A nanobody against the N-terminal domain of a Dyadobacter resolvase

The surface covered by this nanobody lay on the N-terminal domain of a resolvase from Dyadobacter. It consisted mainly of a helix, on which leucine and isoleucine side chains stood among polar and charged ones, and a loop near the end of the chain. None of the binders described here was made or assayed, and their structures and binding outcomes alike were computed.

Target sequence: MFIGYLPYGAEDIFLEKLQMAGCHQIIKESEAGSNAGLMRLIDSLNEGDVLILCHSSHAGTELDFLNVLIRVGCKCAHFVSIDQDLDTLRDTTFHCAEASH

Starting nanobody sequence: QVQLVESGGGMVQPGGSLRLSCAASGFTFSSLAESWVRRAPGKGPEWVSTILVDSSNTDYADSVKGRFTISRDNAKNTLYLQMNSLKPEDTALYYCAKITSYRGINGLYWGQGTQVTVSS

Backbone model:
Amino acid sequence: MFIGYLPYGAEDIFLEKLQMAGCHQIIKESEAGSNAGLMRLIDSLNEGDVLILCHSSHAGTELDFLNVLIRVGCKCAHFVSIDQDLDTLRDTTFHCAEASH
Amino acid sequence: QVQLVESGGGMVQPGGSLRLSCAASGFTFSSLAESWVRRAPGKGPEWVSTILVDSSNTDYADSVKGRFTISRDNAKNTLYLQMNSLKPEDTALYYCAKITSYRGINGLYWGQGTQVTVSS
Repeated sequence: MFIGYLPYGAEDIFLEKLQMAGCHQIIKESEAGSNAGLMRLIDSLNEGDVLILCHSSHAGTELDFLNVLIRVGCKCAHFVSIDQDLDTLRDTTFHCAEASH
Repeated sequence: QVQLVESGGGMVQPGGSLRLSCAASGFTFSSLAESWVRRAPGKGPEWVSTILVDSSNTDYADSVKGRFTISRDNAKNTLYLQMNSLKPEDTALYYCAKITSYRGINGLYWGQGTQVTVSS
């Protein structure tokens, strides 16, 4: 599933970019200065889902963005940042297929 | 091809300490951020800690705050996790992850893991 995320107050052009990327859902942050909606979205990802942002700054600080990459990897999901040409669908997915309990 | 190699895992009693290390196999590269992630038996992966390489800003999962410390040796380009006051709940396979770029393909690298077992 392709799932887009927008920070609070994002301009309509970013919504259009996510729609053009083919997002099945687009989640908008509800509170200024917060990424709590993003963190809840990541917690709900299933294996093979794709989280799409327009730009890394939409995740918050640099630390927030880098943590998003790690947390999405932990879900065996993928991450795309359109404006930064970042796509984890190739070799950056966490090792979830190896797990045998 | 670059692989990350974790080391320093082992078996310890509750209350014990271990120090994990992570280095690139046979080749070093610069990172933007480095993280530890763990997978306990029968559970999904859990993020543990992240450090920003340039600023040394750190963040921790609530379950490890005050007990674990993430650090780097910049001269050796090596990532560490100091684990103190270990609990049976910390038993897991511990992976390092490194982000070298958020532009282009292959900006995120994972290790194969080192086992930590905490039991009495």

Residues were numbered sequentially along each chain, without an antibody numbering scheme. In the starting model, all three of the binder's variable loops, CDR1 to CDR3, met the target helix, while framework residues lay against both the helix and the target loop. Each trial altered the best design so far and was compared with it.

Trial 1 replaced Y with H at position 102, in the binder's CDR3. Under this replacement, predicted binding was essentially unaffected. The tyrosine had rested against target F65, but the histidine variant could not be placed reliably, so its contacts were unknown. The result suggested that tyrosine was not specifically required, and the starting design was retained.

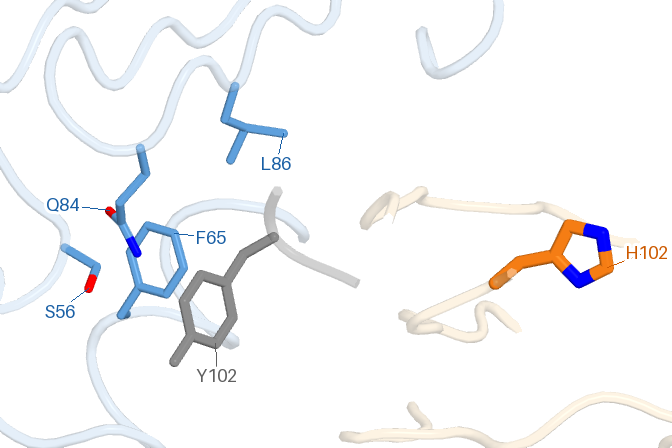
Y to H at position 102, with the variant laid onto the earlier pose, the old side chain in gray, the new in orange, and target S56, F65, Q84 and L86 in blue. In every panel, a dashed line is a polar contact in that particular model; the text goes by what most predictions agree on, which may be fewer bonds.

Trial 2 changed R to G at position 103, also in CDR3. Once this was done, the binder was predicted to grip the target about as tightly as before. Neither residue kept a steady contact with the target, which probably explained why a long, charged side chain could be removed at so little cost. The glycine was not kept.

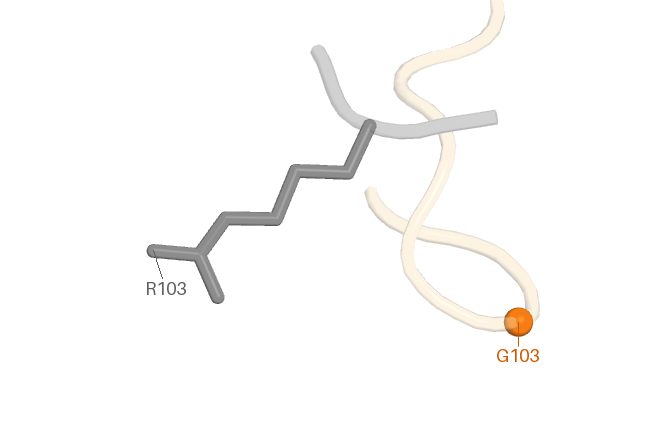
R to G at position 103, with the old binder laid onto the new pose and no target residue near enough to draw.

Trial 3 changed A to K at position 33, in CDR1. In the predictions, this seemed to hurt binding, and alanine stayed. Its methyl group had lain against L66 of the target helix, whereas the lysine variant had no dependable pose. A long side chain ending in a charge was plausibly a poor match for a close, nonpolar contact.

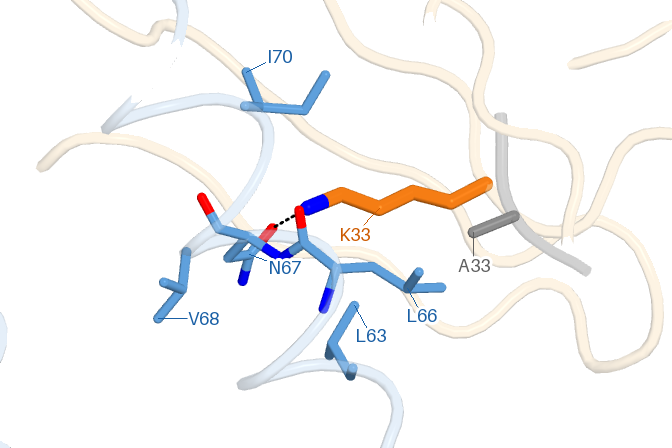
A to K at position 33, with target L63, L66, N67, V68 and I70.

Trial 4 changed I to V at position 99, in CDR3. With valine, computed binding was about the same, and the design was left as it stood. The isoleucine had touched a hydrophobic cluster formed by target L66, L69 and I70. The variant's pose was uncertain, but valine, also branched and nonpolar and only one carbon smaller, may have served the same purpose.

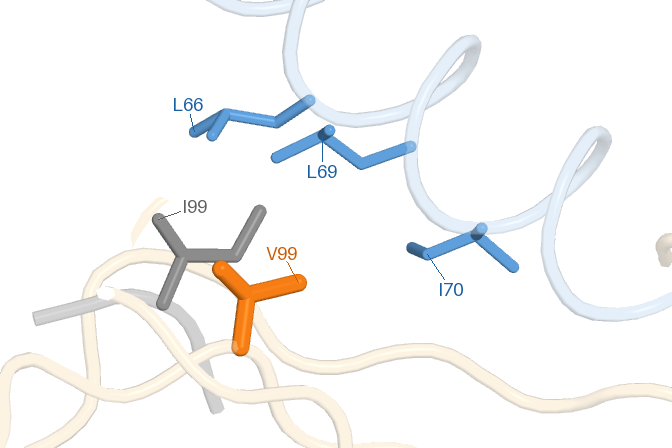
I to V at position 99, with target L66, L69 and I70.

Trial 5 changed A to W at position 33. The resulting binder was expected to hold the target more loosely than the best design so far, and was set aside. No reliable pose showed what became of the contact with target L66. Since both charged lysine and largely nonpolar tryptophan fared worse than alanine, lack of room was the simplest common explanation.

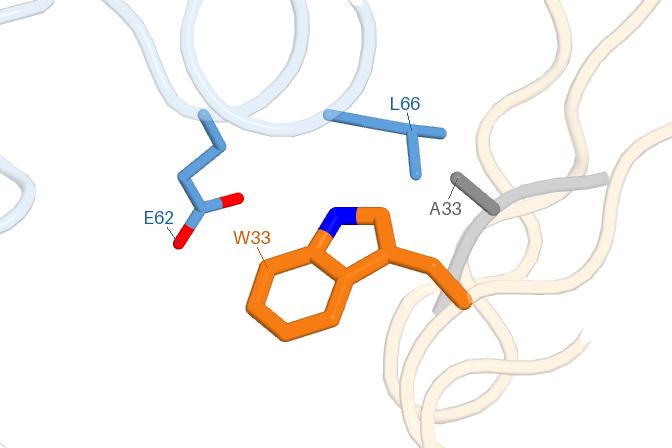
A to W at position 33, with target E62 and L66.

Trial 6 combined Y to F at position 102 with G to N at position 107, both in CDR3. The pair seemed not to matter for predicted binding and was not carried forward. Binder F102 lacked the tyrosine's contact with target F65, while N107 grazed target L89 and R90, where glycine had made no steady contact. Elsewhere, binder D59 met target L63 and binder L108 met target I70. These gains and losses were apparently either minor or balanced.

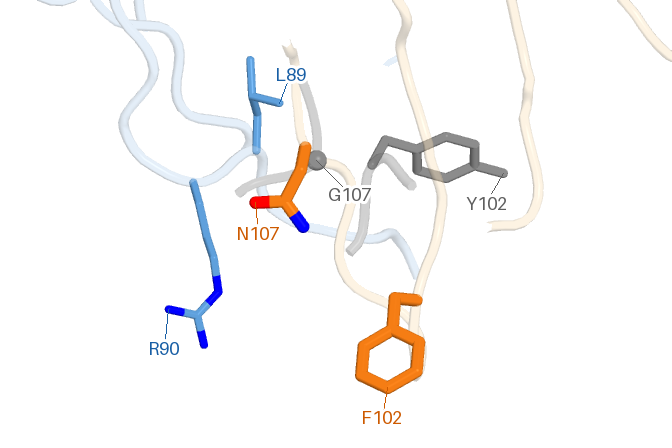
Y to F at position 102 and G to N at position 107, with the old binder laid onto the new pose and target L89 and R90 drawn.

Trial 7 changed N to E at position 57, in CDR2. Under this replacement, predicted binding was better, and the variant became the best design so far. The asparagine had no lasting partner on the target, but the glutamate lay against target L63. Since leucine offers no charge to pair with, the benefit may have come from the extra methylene group, which could extend the nonpolar part of the side chain to the helix.

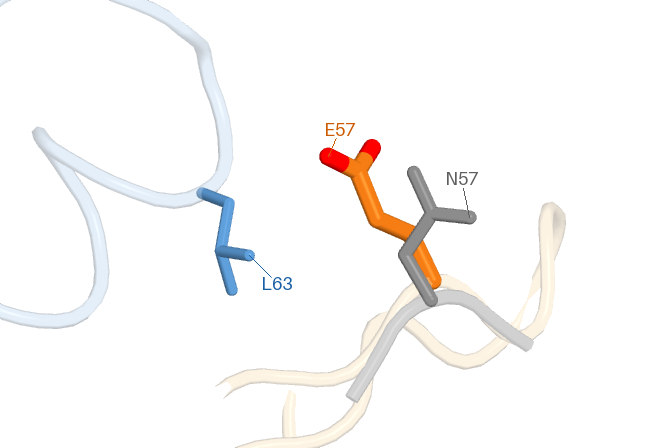
N to E at position 57, with target L63.

Trial 8 changed D to S at position 54, also in CDR2. Once serine was in place, the binder was predicted to grip more tightly, and the replacement was kept alongside E57. Neither residue contacted the target steadily, but the pose shifted. Binder L52 left target L66 and gained target E62, while binder L108 settled against target I70 and formed a hydrogen bond with target T93, backbone to backbone. The effect therefore appeared indirect, perhaps arising from a change in the shape or charge of CDR2.

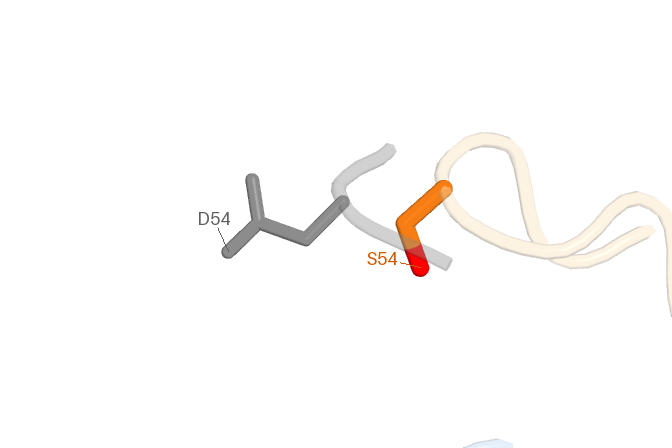
D to S at position 54, with no target residue close enough to show.

Trial 9 changed T to Y at position 50, in CDR2. This seemed to hurt modelled binding severely, and threonine was retained. The threonine had done two jobs, touching target L63 and forming a hydrogen bond with target N67. The tyrosine variant could not be positioned with confidence. Although tyrosine also has a hydroxyl group, it carries it beyond a large ring, which probably could not fit so near the helix.

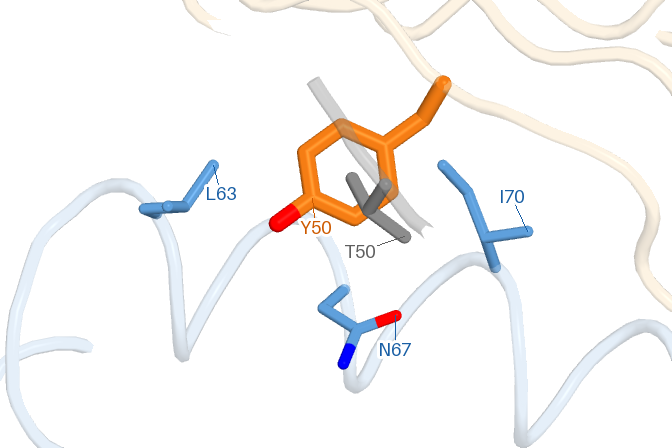
T to Y at position 50, with target L63, N67 and I70.

Trial 10 combined L to N at position 32, in CDR1, with I to F at position 99. Under the pair, predicted binding was worse, and neither was kept. Binder L32 had rested on target L66, which the asparagine only brushed. The phenylalanine kept target L66 and L69 but lost I70. Binder L108 also lost its backbone hydrogen bonds to target T93 and H95, and binder Y109 parted from that histidine. Thinner nonpolar contact or displacement of CDR3 by the ring could have been responsible, but the two replacements were not separated.

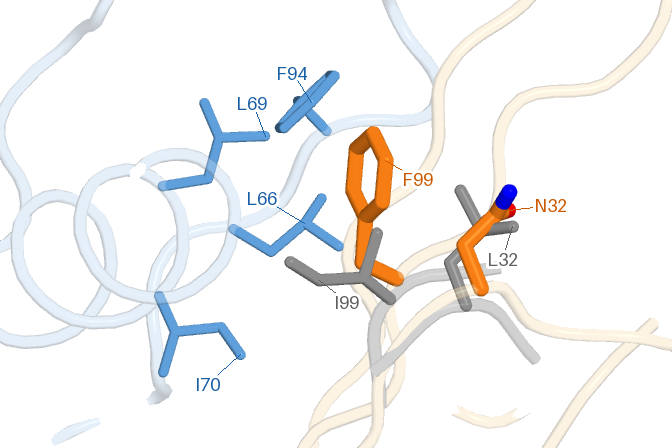
L to N at position 32 and I to F at position 99, with target L66, L69, I70 and F94.

Trial 11 changed Y to F at position 102, this time alone. The variant was expected to grip about as tightly as the best design so far, and was not adopted. In this background neither ring engaged the target steadily, so removal of the hydroxyl group presumably had little to disturb.

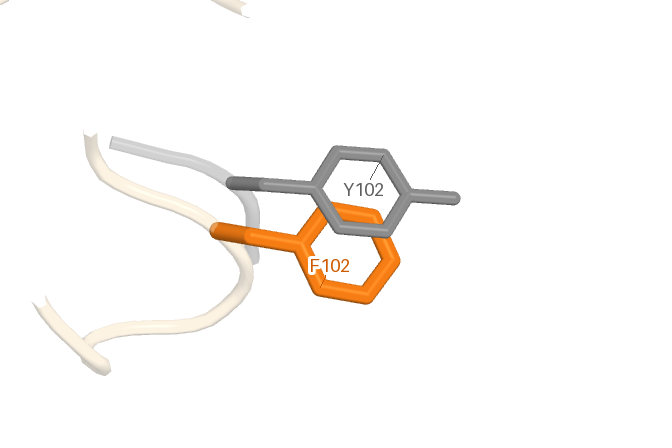
Y to F at position 102, with no target residue within drawing range.

Trial 12 combined T to D at position 50 with L to E at position 52, both in CDR2. Together they appeared to do great harm to predicted binding and were discarded. Binder T50 had engaged target L63 and N67, and binder L52 had lain against target E62 and L63. The variant gave no trustworthy pose. Two carboxylates would probably have been costly to bury beside a leucine and might have been repelled by target E62, though the share of each was unknown.

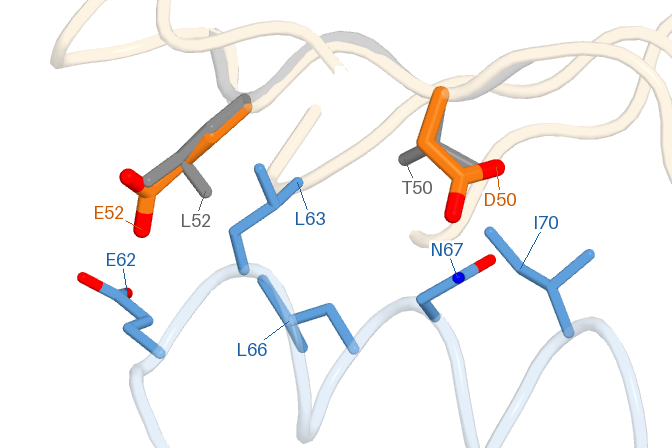
T to D at position 50 and L to E at position 52, with the variant laid onto the earlier pose beside target E62, L63, L66, N67 and I70.

Trial 13 combined E to D at position 34, in CDR1, with I to H at position 105, in CDR3. Under these replacements, computed binding was better, and both were carried forward. Neither acid at position 34 had a steady target contact. The isoleucine had lightly touched target D91 and T93, and the histidine brushed only D91. Contacts of binder L108 with target I70 and of binder W110 with target C74 were lost. The contacts did not explain the improvement, and neither replacement could be credited alone.

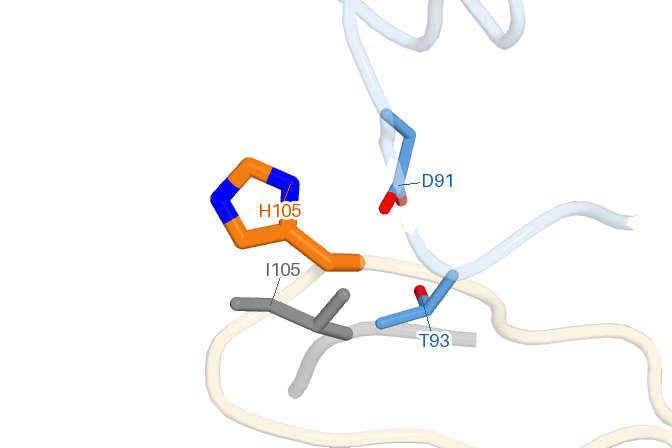
I to H at position 105, with target D91 and T93.

Trial 14 combined S to G at position 56, in CDR2, with I to V at position 99. Once both were made, the binder was predicted to hold the target more tightly, and it became the best design so far. Binder position 56 made no steady contact before or after, while the valine kept target L69 and I70 and gave up L66. Valine alone had made little difference in trial 4, so glycine may have helped by easing a turn in CDR2. The background had changed since then, however, and the attribution remained uncertain.

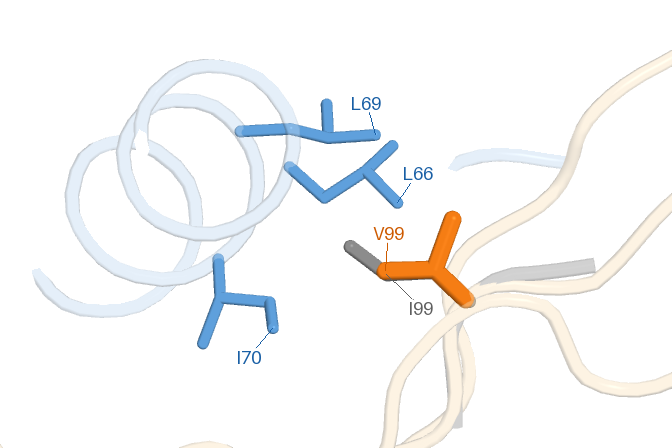
I to V at position 99, beside target L66, L69 and I70.

Trial 15 combined V to A at position 99 with L to I at position 108, both in CDR3. The pair seemed to weaken predicted binding greatly and was not kept. Alanine scarcely reached target L69 and I70. The leucine had touched target I70 and F94 and made backbone hydrogen bonds with target T93 and H95, whereas the isoleucine touched only target L69 and I70. Binder N106 also lost its hold on target T93 and F94, and binder W47 lost a hydrogen bond to target N67, although binder T50 gained packing there. A cavity at position 99, or branching next to the backbone at position 108, may have unseated CDR3 from the target loop.

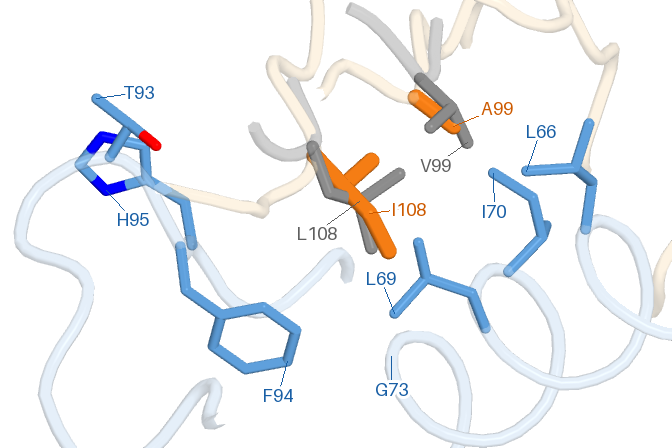
V to A at position 99 and L to I at position 108, with target L66, L69, I70, G73, T93, F94 and H95.

Trial 16 changed L to D at position 108. Under this replacement, predicted binding was far worse, and leucine stayed. In place of the leucine's nonpolar contacts and backbone hydrogen bonds, aspartate made only a glancing contact with target F94. Binder N106 again lost target T93 and F94, and binder Y109 lost target H95. The leucine side chain probably anchored this stretch between target I70 and F94, aligning its backbone for hydrogen bonding in a way that a short, charged residue could not.

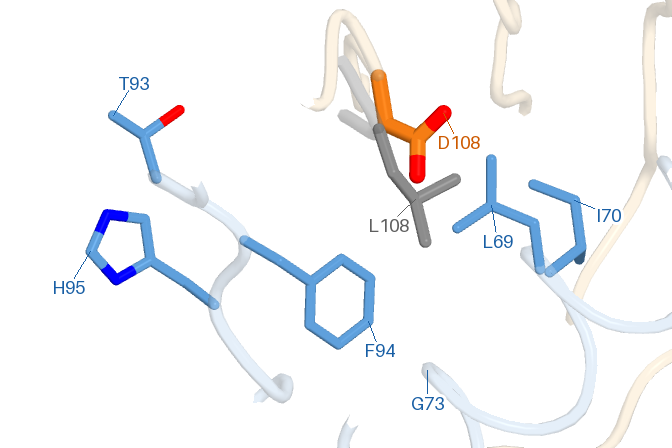
L to D at position 108, with target L69, I70, G73, T93, F94 and H95.

The best design overall was that of trial 14, which was predicted to bind far better than the start and had a confidently modelled interface. It carried E to D at position 34, D to S at position 54, S to G at position 56, N to E at position 57, I to V at position 99 and I to H at position 105.

Final nanobody sequence: QVQLVESGGGMVQPGGSLRLSCAASGFTFSSLADSWVRRAPGKGPEWVSTILVSSGETDYADSVKGRFTISRDNAKNTLYLQMNSLKPEDTALYYCAKVTSYRGHNGLYWGQGTQVTVSS

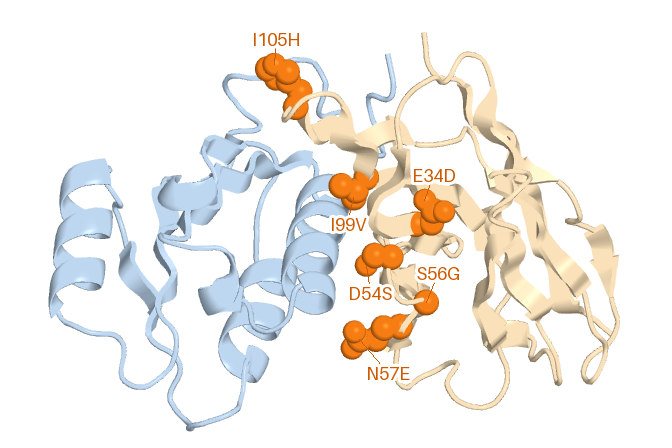
The whole final complex, with the target in pale blue, the binder in pale orange and the side chains that differ from the start as orange spheres.

Taken together, the predictions favored a binder that fitted the target helix closely while holding the neighboring loop. Against the helix, they favored a small residue at binder position 33 beside target L66, a compact hydrogen-bonding threonine at position 50 beside target L63 and N67, and valine or isoleucine at position 99 over target L69 and I70. Binder L52 and E57 had the reach to cover target L63. Against the loop, they favored leucine at position 108, which bridged target I70 and F94 while its backbone bonded to target T93 and H95, with support from binder N106 and Y109.

The framework completed the modelled interface, although no trial varied it. Binder W47 met target N67 and R71, binder V37, P45 and W110 gathered around target C74, and binder R39 formed a salt bridge with target E98. Binder positions 102 and 103 tolerated the replacements tried, and several predicted gains accompanied changes with little or no direct contact. The predictions disfavored bulk at positions 33 and 50, paired acids at positions 50 and 52, and aspartate at position 108. Phenylalanine or alanine at position 99, asparagine at position 32 and isoleucine at position 108 also warranted caution, though each was seen only as half of an unfavorable pair.